User: What is the target, and where does the binder sit on it?

Advisor: The target is a lysozyme from Bacteroidota. The site is a largely helical surface with a hydrophobic center and polar, charged edges. All structures and binding effects here are computed, and none is measured.

User: The target sequence is: MKINNLNAMEITQLDQAGLNLIKQFEGCILHPYLDQVGIPTIGFGQTYYPATGKKVTMQDPAITQQQADDMFLVMLKPYELAVYSTTRDDITQNNFNALVSLTYNIGTAGYKTSTVHRLVNEGISDERLQAAFLMWNKAGGKVNQGLVNRRKKEYQVYIS

The starting binder, an 86-residue miniprotein, is: MSEEEKEYRKAKKEFLEFVEELKEKYDVDLSEYFEEIERNFDYRHFFKKAKESINEEDLKKLKKLFKKLFKALFDYQEAKEEEAKQ

The predicted pose of the binder on its target:
């Protein structure tokens, strides 16, 4: 029997490489701004500060990149849990990082019902899985090259 | 109560009952670590403590019940969000 990450590592969470993967696709603004519906927002799209639970206001001071990163990690926890709770236990750290990046972008319901989710749980990692990632390539009903590039990068991370 | 809410409550009850069984069997109180998960979704300390304290068979059951619970929670939250859009 081959012992690997499964039973010895147990708990999978984003590492720095996983955080960096997701950050490259998400915008970060270090001062308060209004989102498209007028909600005060900061960092990687936070509308509240996780440390205090307080809502962002337009009078709040700017934050550092490290503060934004720390808040983003907290924001990502539900997505980590969604991947963990619906995915087999014997995936690698690189698998997990890629799946969280995908799940954050398409949503937890999207991942749970996706072809990616099914193939991952069947242990399939070849070109069928690559094609499944690439199915998530549209914005507003049109193929979006940024999403195509993101899916390709996520698959490359998955198989690394 | 919705079917999703019923499934979530049932899964949570099963999970917490098993946590209590582990407390009796191993003298380990995982409930305080579970409160951390409920507060901020951070499951690292819970499973680190469990892995250090209980045998592999019970750990597999704990993970199975945990995954069932949080899958049910996400199903329930998704159902609530869909209702709010209507």
């Amino acid at each position: 029997m081959k012992i690997n990450n499964l039973n010895a590592m147990e708990i999978t969470q984003l590492d720095q490489a996983g955080l960096n993967l997701i950050k490259q696709f998400e915008g970060c603004i270090l001062h308060p701004y209004l989102d498209q519906v007028g909600i005060p927002t900061i960092g990687f799209g936070q509308t509240y500060y996780p440390a205090t639970g307080k809502k962002v206001t337009m009078q709040d001071p700017a934050i550092t990149q490290q503060q934004a990163d720390d808040m983003f990690l907290v924001m990502l926890k539900p997505y980590e849990l969604a991947v963990y709770s619906t995915t087999r236990d014997d995936i690698t750290q690189n698998n997990f990082n890629a799946l969280v990046s995908l799940t954050y972008n398409i949503g937890t319901a999207g991942y749970k019902t996706s072809t990616v989710h099914r193939l991952v749980n069947e242990g399939i990692s070849d070109e069928r899985l690559q094609a499944a990632f690439l199915m998530w390539n549209k914005a507003g009903g049109k193929v979006n090259q940024g999403l195509v590039n993101r899916r390709k990068k996520e698959y490359q991370v998955y198989i690394s | 109560m919705s079917e999703e809410e019923k499934e979530y409550r049932k899964a949570k009850k099963e999970f917490l009952e098993f946590v209590e069984e582990l407390k009796e069997k191993y003298d380990v109180d995982l409930s305080e670590y579970f409160e951390e998960i409920e507060r901020n979704f951070d499951y690292r300390h819970f499973f680190k403590k469990a892995k250090e304290s209980i045998n592999e068979e019970d750990l597999k059951k704990l993970k199975k019940l945990f995954k069932k619970l949080f899958k049910a929670l996400f199903d329930y939250q998704e159902a609530k969000e869909e209702e709010a859009k209507q």

How do they meet?

Advisor: Binder F41, Y43, F66, F70 and F74 gather around target L81. At the edges, binder K63 forms salt bridges with target E10 and D89, K67 with D89, and D75 and E78 with target K112.

User: Each round swaps binder residues in the best design so far, the incumbent. Is Y to W at position 43, with D to Q at position 75, expected to keep, gain or lose binding?

Advisor: It is likely to lose binding, so the starting design stays. Y43, in helix 3, hydrogen-bonds to the backbone of target T12 and touches L81, while D75, in helix 4, pairs with target K112. The variant cannot be placed reliably. Added bulk or lost charge could be responsible.

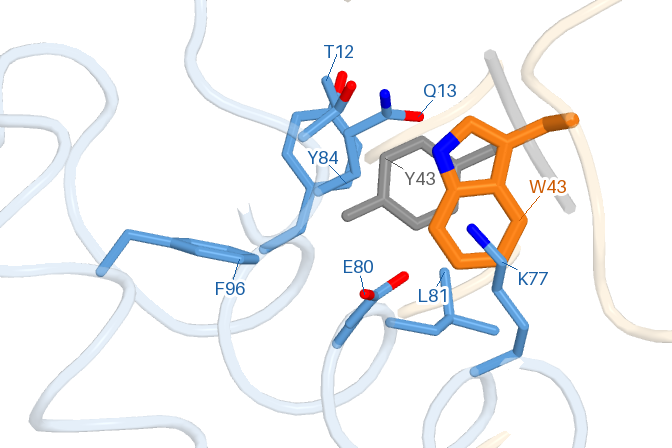
Y to W at position 43 near target T12, L81 and Y84, with the old side chain gray, the new one orange and target residues blue. The close-ups each come from a single predicted structure, whose polar contacts are dashed; some don't hold up in repeat predictions, and the text doesn't count them.

User: With E to D at position 78, is predicted binding tighter or looser?

Advisor: Tighter, and this becomes the incumbent. The shorter helix 4 acid keeps its contact with target A109 and its salt bridge to K112. Binder Y43 now also touches target E80, and F74 reaches target K112, so the shorter side chain may let the surfaces settle together.

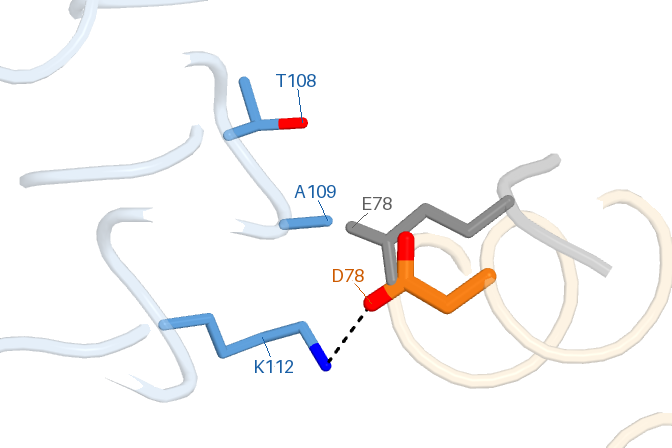
E to D at position 78, with target T108, A109 and K112.

User: Does N to R at position 40 make a stronger or weaker binder?

Advisor: A much weaker one, by prediction. N40, in helix 2, only grazes target K77, and with arginine no dependable binding arrangement emerges. Repulsion from that lysine is possible, but the contacts do not establish it.

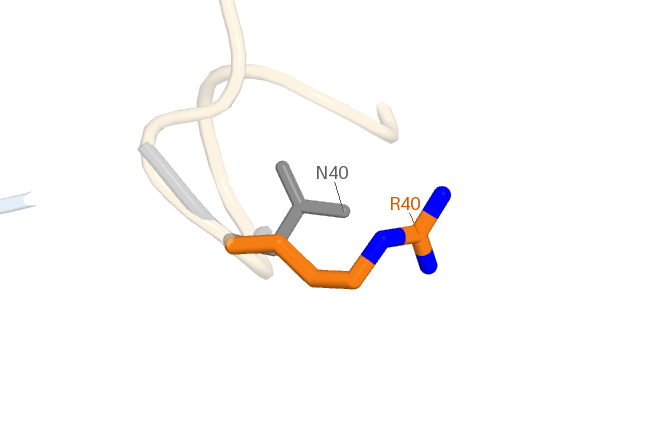
N to R at position 40, laid onto the earlier design's pose, with no target residue close enough to draw.

User: Does I to L at position 37 retain less predicted affinity than the incumbent?

Advisor: Yes, far less. I37, also in helix 2, brushes target L81, while leucine makes no consistent target contact. So small a change in contacts does not explain so large a loss.

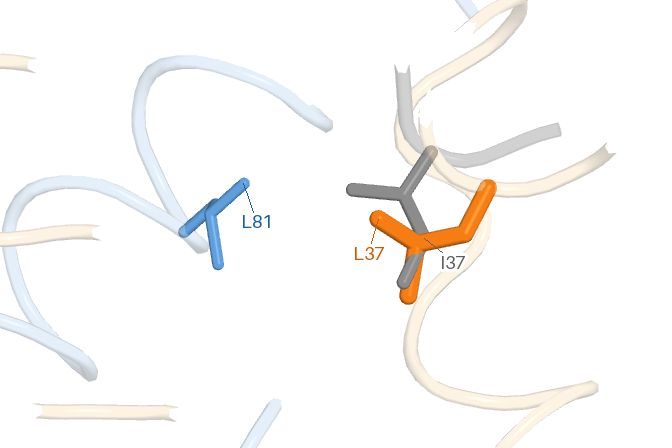
I to L at position 37, with target L81.

User: Claim: E to A at position 56, with F to Y at position 66, binds about as well as the incumbent. True or false?

Advisor: False; it is predicted to bind far worse. In helix 4, E56 rests against target L6, and F66 against L81 and Y84. The variant's placement is uncertain. Alanine shortens the reach and tyrosine brings a hydroxyl into a hydrophobic patch, but their effects cannot be separated.

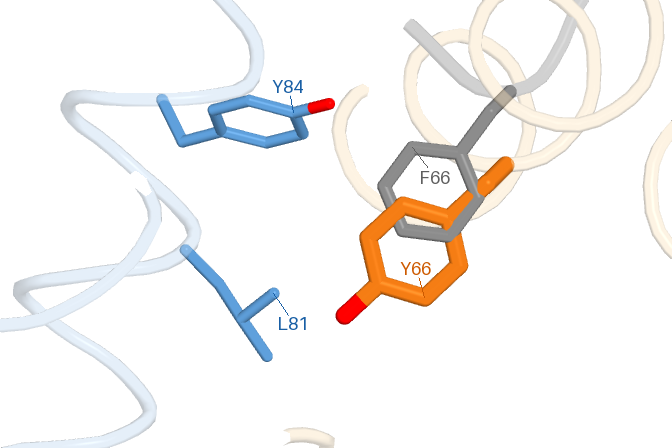
F to Y at position 66, with target L81 and Y84.

User: Should R to L at position 44, with F to N at position 70, keep, gain or lose binding?

Advisor: It is likely to lose a great deal. R44, in helix 3, hydrogen-bonds to target Q13, and F70, in helix 4, covers target L81. No trustworthy complex is predicted afterward. Leucine's side chain cannot hydrogen-bond and asparagine is a poor hydrophobic partner, so either could hurt.

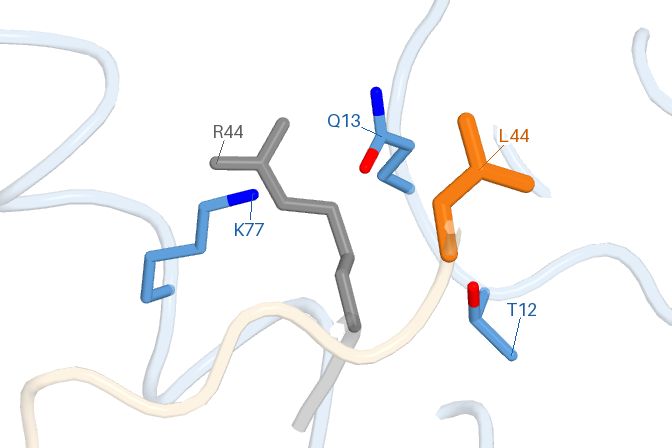
R to L at position 44, with target T12, Q13 and K77.

User: Is modelled binding tighter or looser with R to Q at position 44 and K to R at position 63?

Advisor: Tighter, and both swaps carry forward. R44 sits near the like charge of target K77. Neutral Q44 instead hydrogen-bonds to K77, E80 and the T12 backbone, still touching Q13. In helix 4, R63 trades the lysine's contacts with target Y84 and D89 for M9, and binder F41 leaves target L81. Relieved repulsion is a plausible benefit, though neither swap is tested alone.

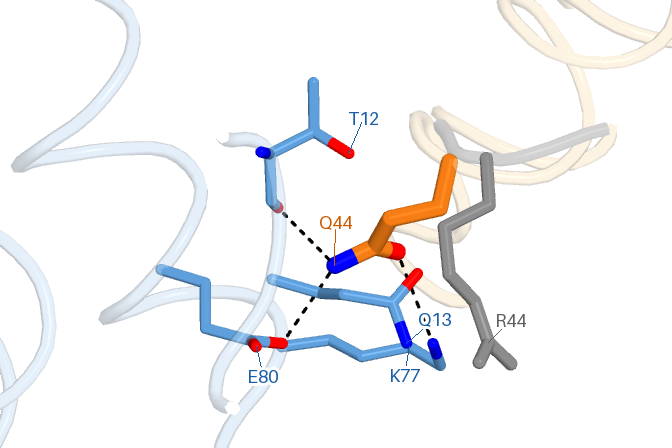
R to Q at position 44, with target T12, Q13, K77 and E80.

User: Which describes F to K at position 74, stronger or weaker?

Advisor: Far weaker in the prediction. This helix 4 ring lies against target L81, A82 and K112. Lysine hydrogen-bonds to target T108 and still touches K112, but abandons L81 and A82. Binder R63 gains a salt bridge to target E10, yet the polar gains apparently cannot replace the hydrophobic cover.

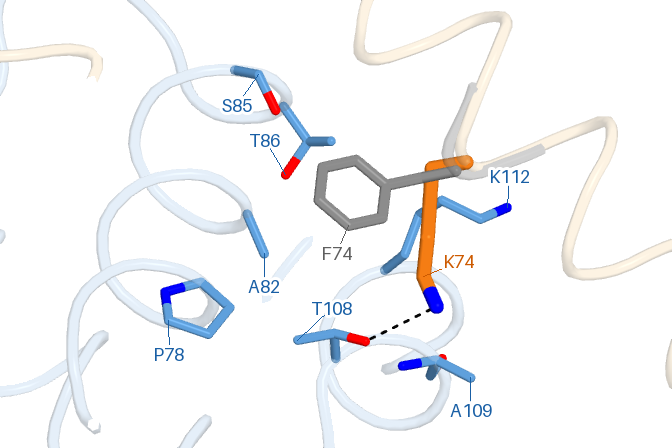
F to K at position 74, with target A82, T108 and K112.

User: Does Y to Q at position 43 retain less affinity?

Advisor: No, it is predicted to hold more, and becomes the incumbent. Glutamine keeps the tyrosine's hydrogen bond to the target T12 backbone and its contacts with L81 and Y84, giving up E80. Binder F41 returns to target L81 and F47 meets T12. Binder Q44 trades bonds to target K77 and E80 for Q13, and D42 loses a salt bridge to K77. A slimmer side chain may help its neighbors fit.

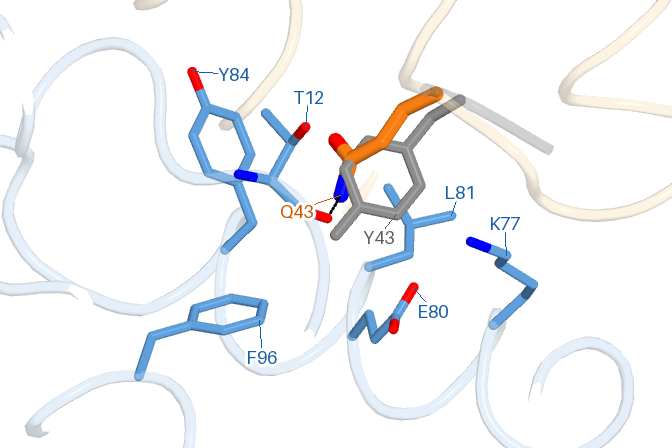
Y to Q at position 43, with target T12, E80, L81 and Y84.

User: Claim: Q to P at position 44, with K to L at position 71, leaves binding about equal. True or false?

Advisor: False; computed binding is far worse. Proline touches target T12 and Q13 but loses the hydrogen bond to Q13. Binder Q43 also loses target T12, and D42 leaves K77. In helix 4, K71 rests against target T86, whereas leucine only skims T86 and K112. Proline may distort helix 3, though this pair cannot apportion the loss.

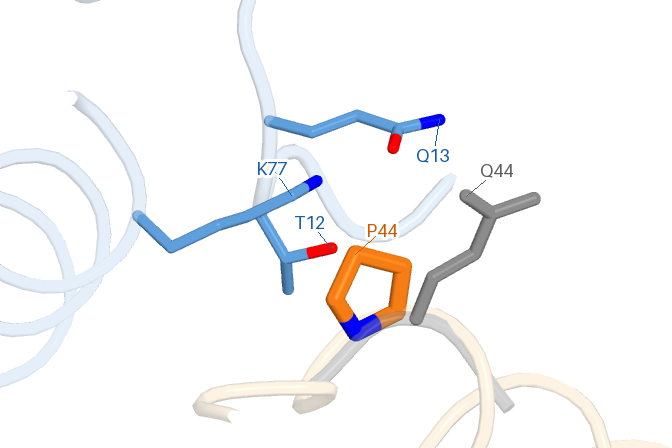
Q to P at position 44, with target T12, Q13 and K77.

User: Is R to H at position 63, with D to L at position 78, expected to keep, gain or lose binding?

Advisor: It is likely to lose heavily. Histidine touches target E10 and hydrogen-bonds to Y84, but lacks the arginine's salt bridge to E10 and contact with D89. Leucine loses the bridge to target K112 and hardly reaches A109, while binder K71 now lies near K112's like charge. Losing charge pairing at both edges probably matters.

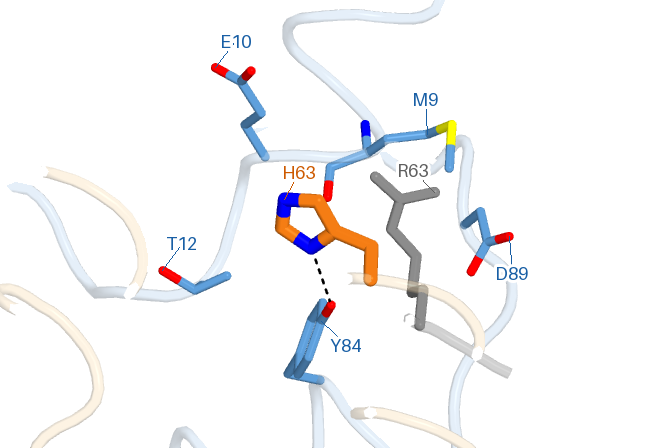
R to H at position 63, with target E10, Y84 and D89.

User: Do F to K at position 47 and F to W at position 70 tighten or loosen binding?

Advisor: They are predicted to loosen it greatly. F47, in helix 3, contacts target T12 and Y84, and F70 contacts L81. The variant finds no convincing docking position. Tryptophan may crowd the center, but this round cannot single out either swap.

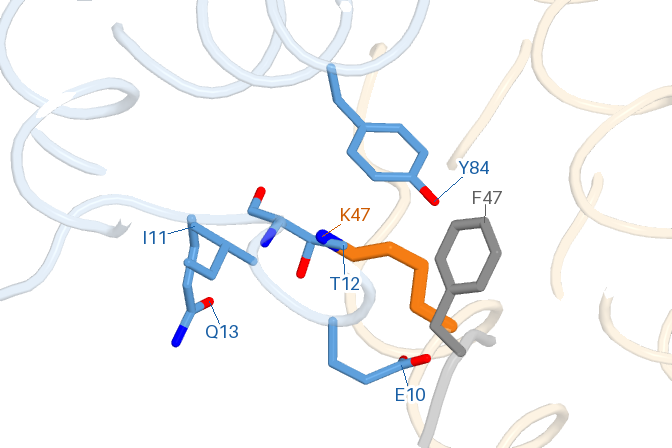
F to K at position 47, laid onto the earlier design's pose, with target E10, T12 and Y84.

User: Is D to N at position 78 stronger or weaker?

Advisor: Much weaker, as modelled. Asparagine keeps the contact with target A109 but loses the salt bridge to K112, and binder K71 comes up against that positive residue. Since the shapes are so similar, the missing negative charge is the likely cause.

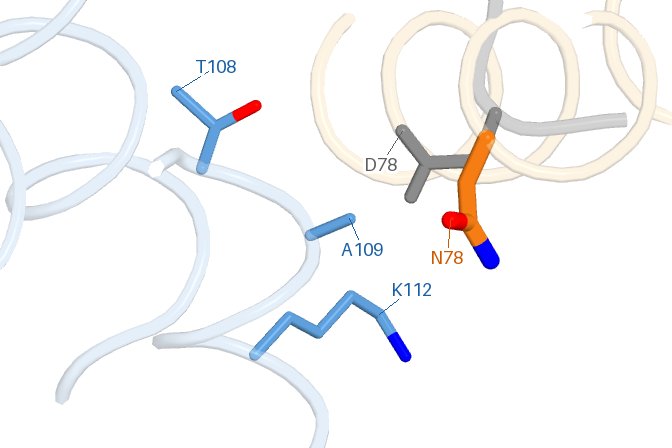
D to N at position 78, with target T108, A109 and K112.

User: Does K to L at position 71, alone, retain less affinity?

Advisor: Yes, it is predicted to retain less. Leucine exchanges the contact with target T86 for K112, which does not clearly explain the loss. The drop is milder than with P44 alongside, suggesting the proline does harm of its own.

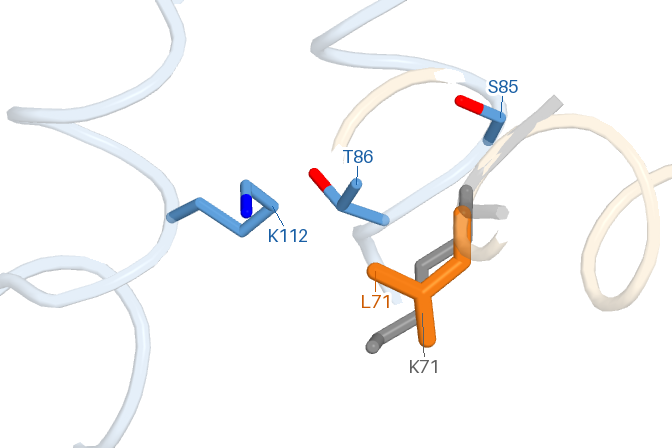
K to L at position 71, with target S85, T86 and K112.

User: Claim: F to K at position 47, with K to A at position 71, binds about as well as the incumbent. True or false?

Advisor: False; it is predicted to bind better, and both swaps are kept. K47 leaves target T12, forms a salt bridge with E10 and hydrogen-bonds to Y84. A71 only lightly meets target S85, T86 and K112, and removes a positive charge from that area. Binder Q44 gains a hydrogen bond to target T12, while Q43 loses its own and its L81 contact. Neither swap earns sole credit, but K47 being tolerated here casts suspicion on W70 in the earlier pair.

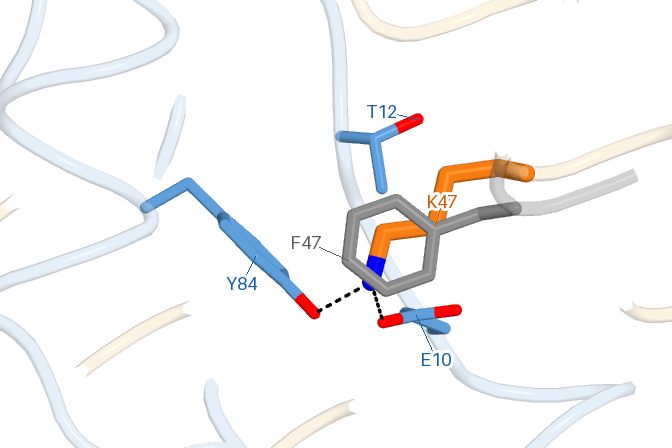
F to K at position 47, with target E10, T12 and Y84.

User: Which design is best overall?

Advisor: This last incumbent, carrying Q43, Q44, K47, R63, A71 and D78. It is predicted to bind far better than the start, with a confidently modelled interface. Its sequence is: MSEEEKEYRKAKKEFLEFVEELKEKYDVDLSEYFEEIERNFDQQHFKKKAKESINEEDLKKLRKLFKKLFAALFDYQDAKEEEAKQ

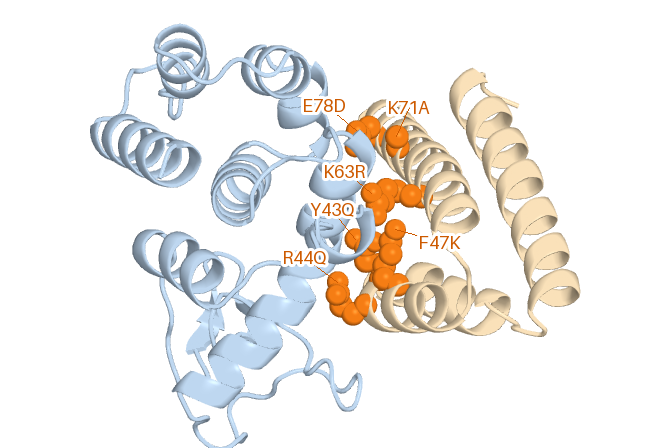
The final complex, with the target pale blue, the binder pale orange and side chains that differ from the start as orange spheres.

User: What does this target want from a binder?

Advisor: The predictions favor a hydrophobic center, with binder F41, F66, F70 and F74 around target L81. Beside it they favor neutral, polar glutamines at binder positions 43 and 44, facing target T12, Q13 and Y84. The target's acidic edge, E10 and D89, suits positive binder residues K47, R63 and K67. The opposite edge suits acids: in the final model, binder D75 pairs with target K112, while the short D78 hydrogen-bonds to T108 and touches A109.

The predictions disfavor lysine at binder position 74, an uncharged residue at 78, arginine at 40, leucine at 37 or 71, and probably proline at 44. Polar or larger replacements at 66 and 70 also look risky, although that evidence comes only from paired swaps.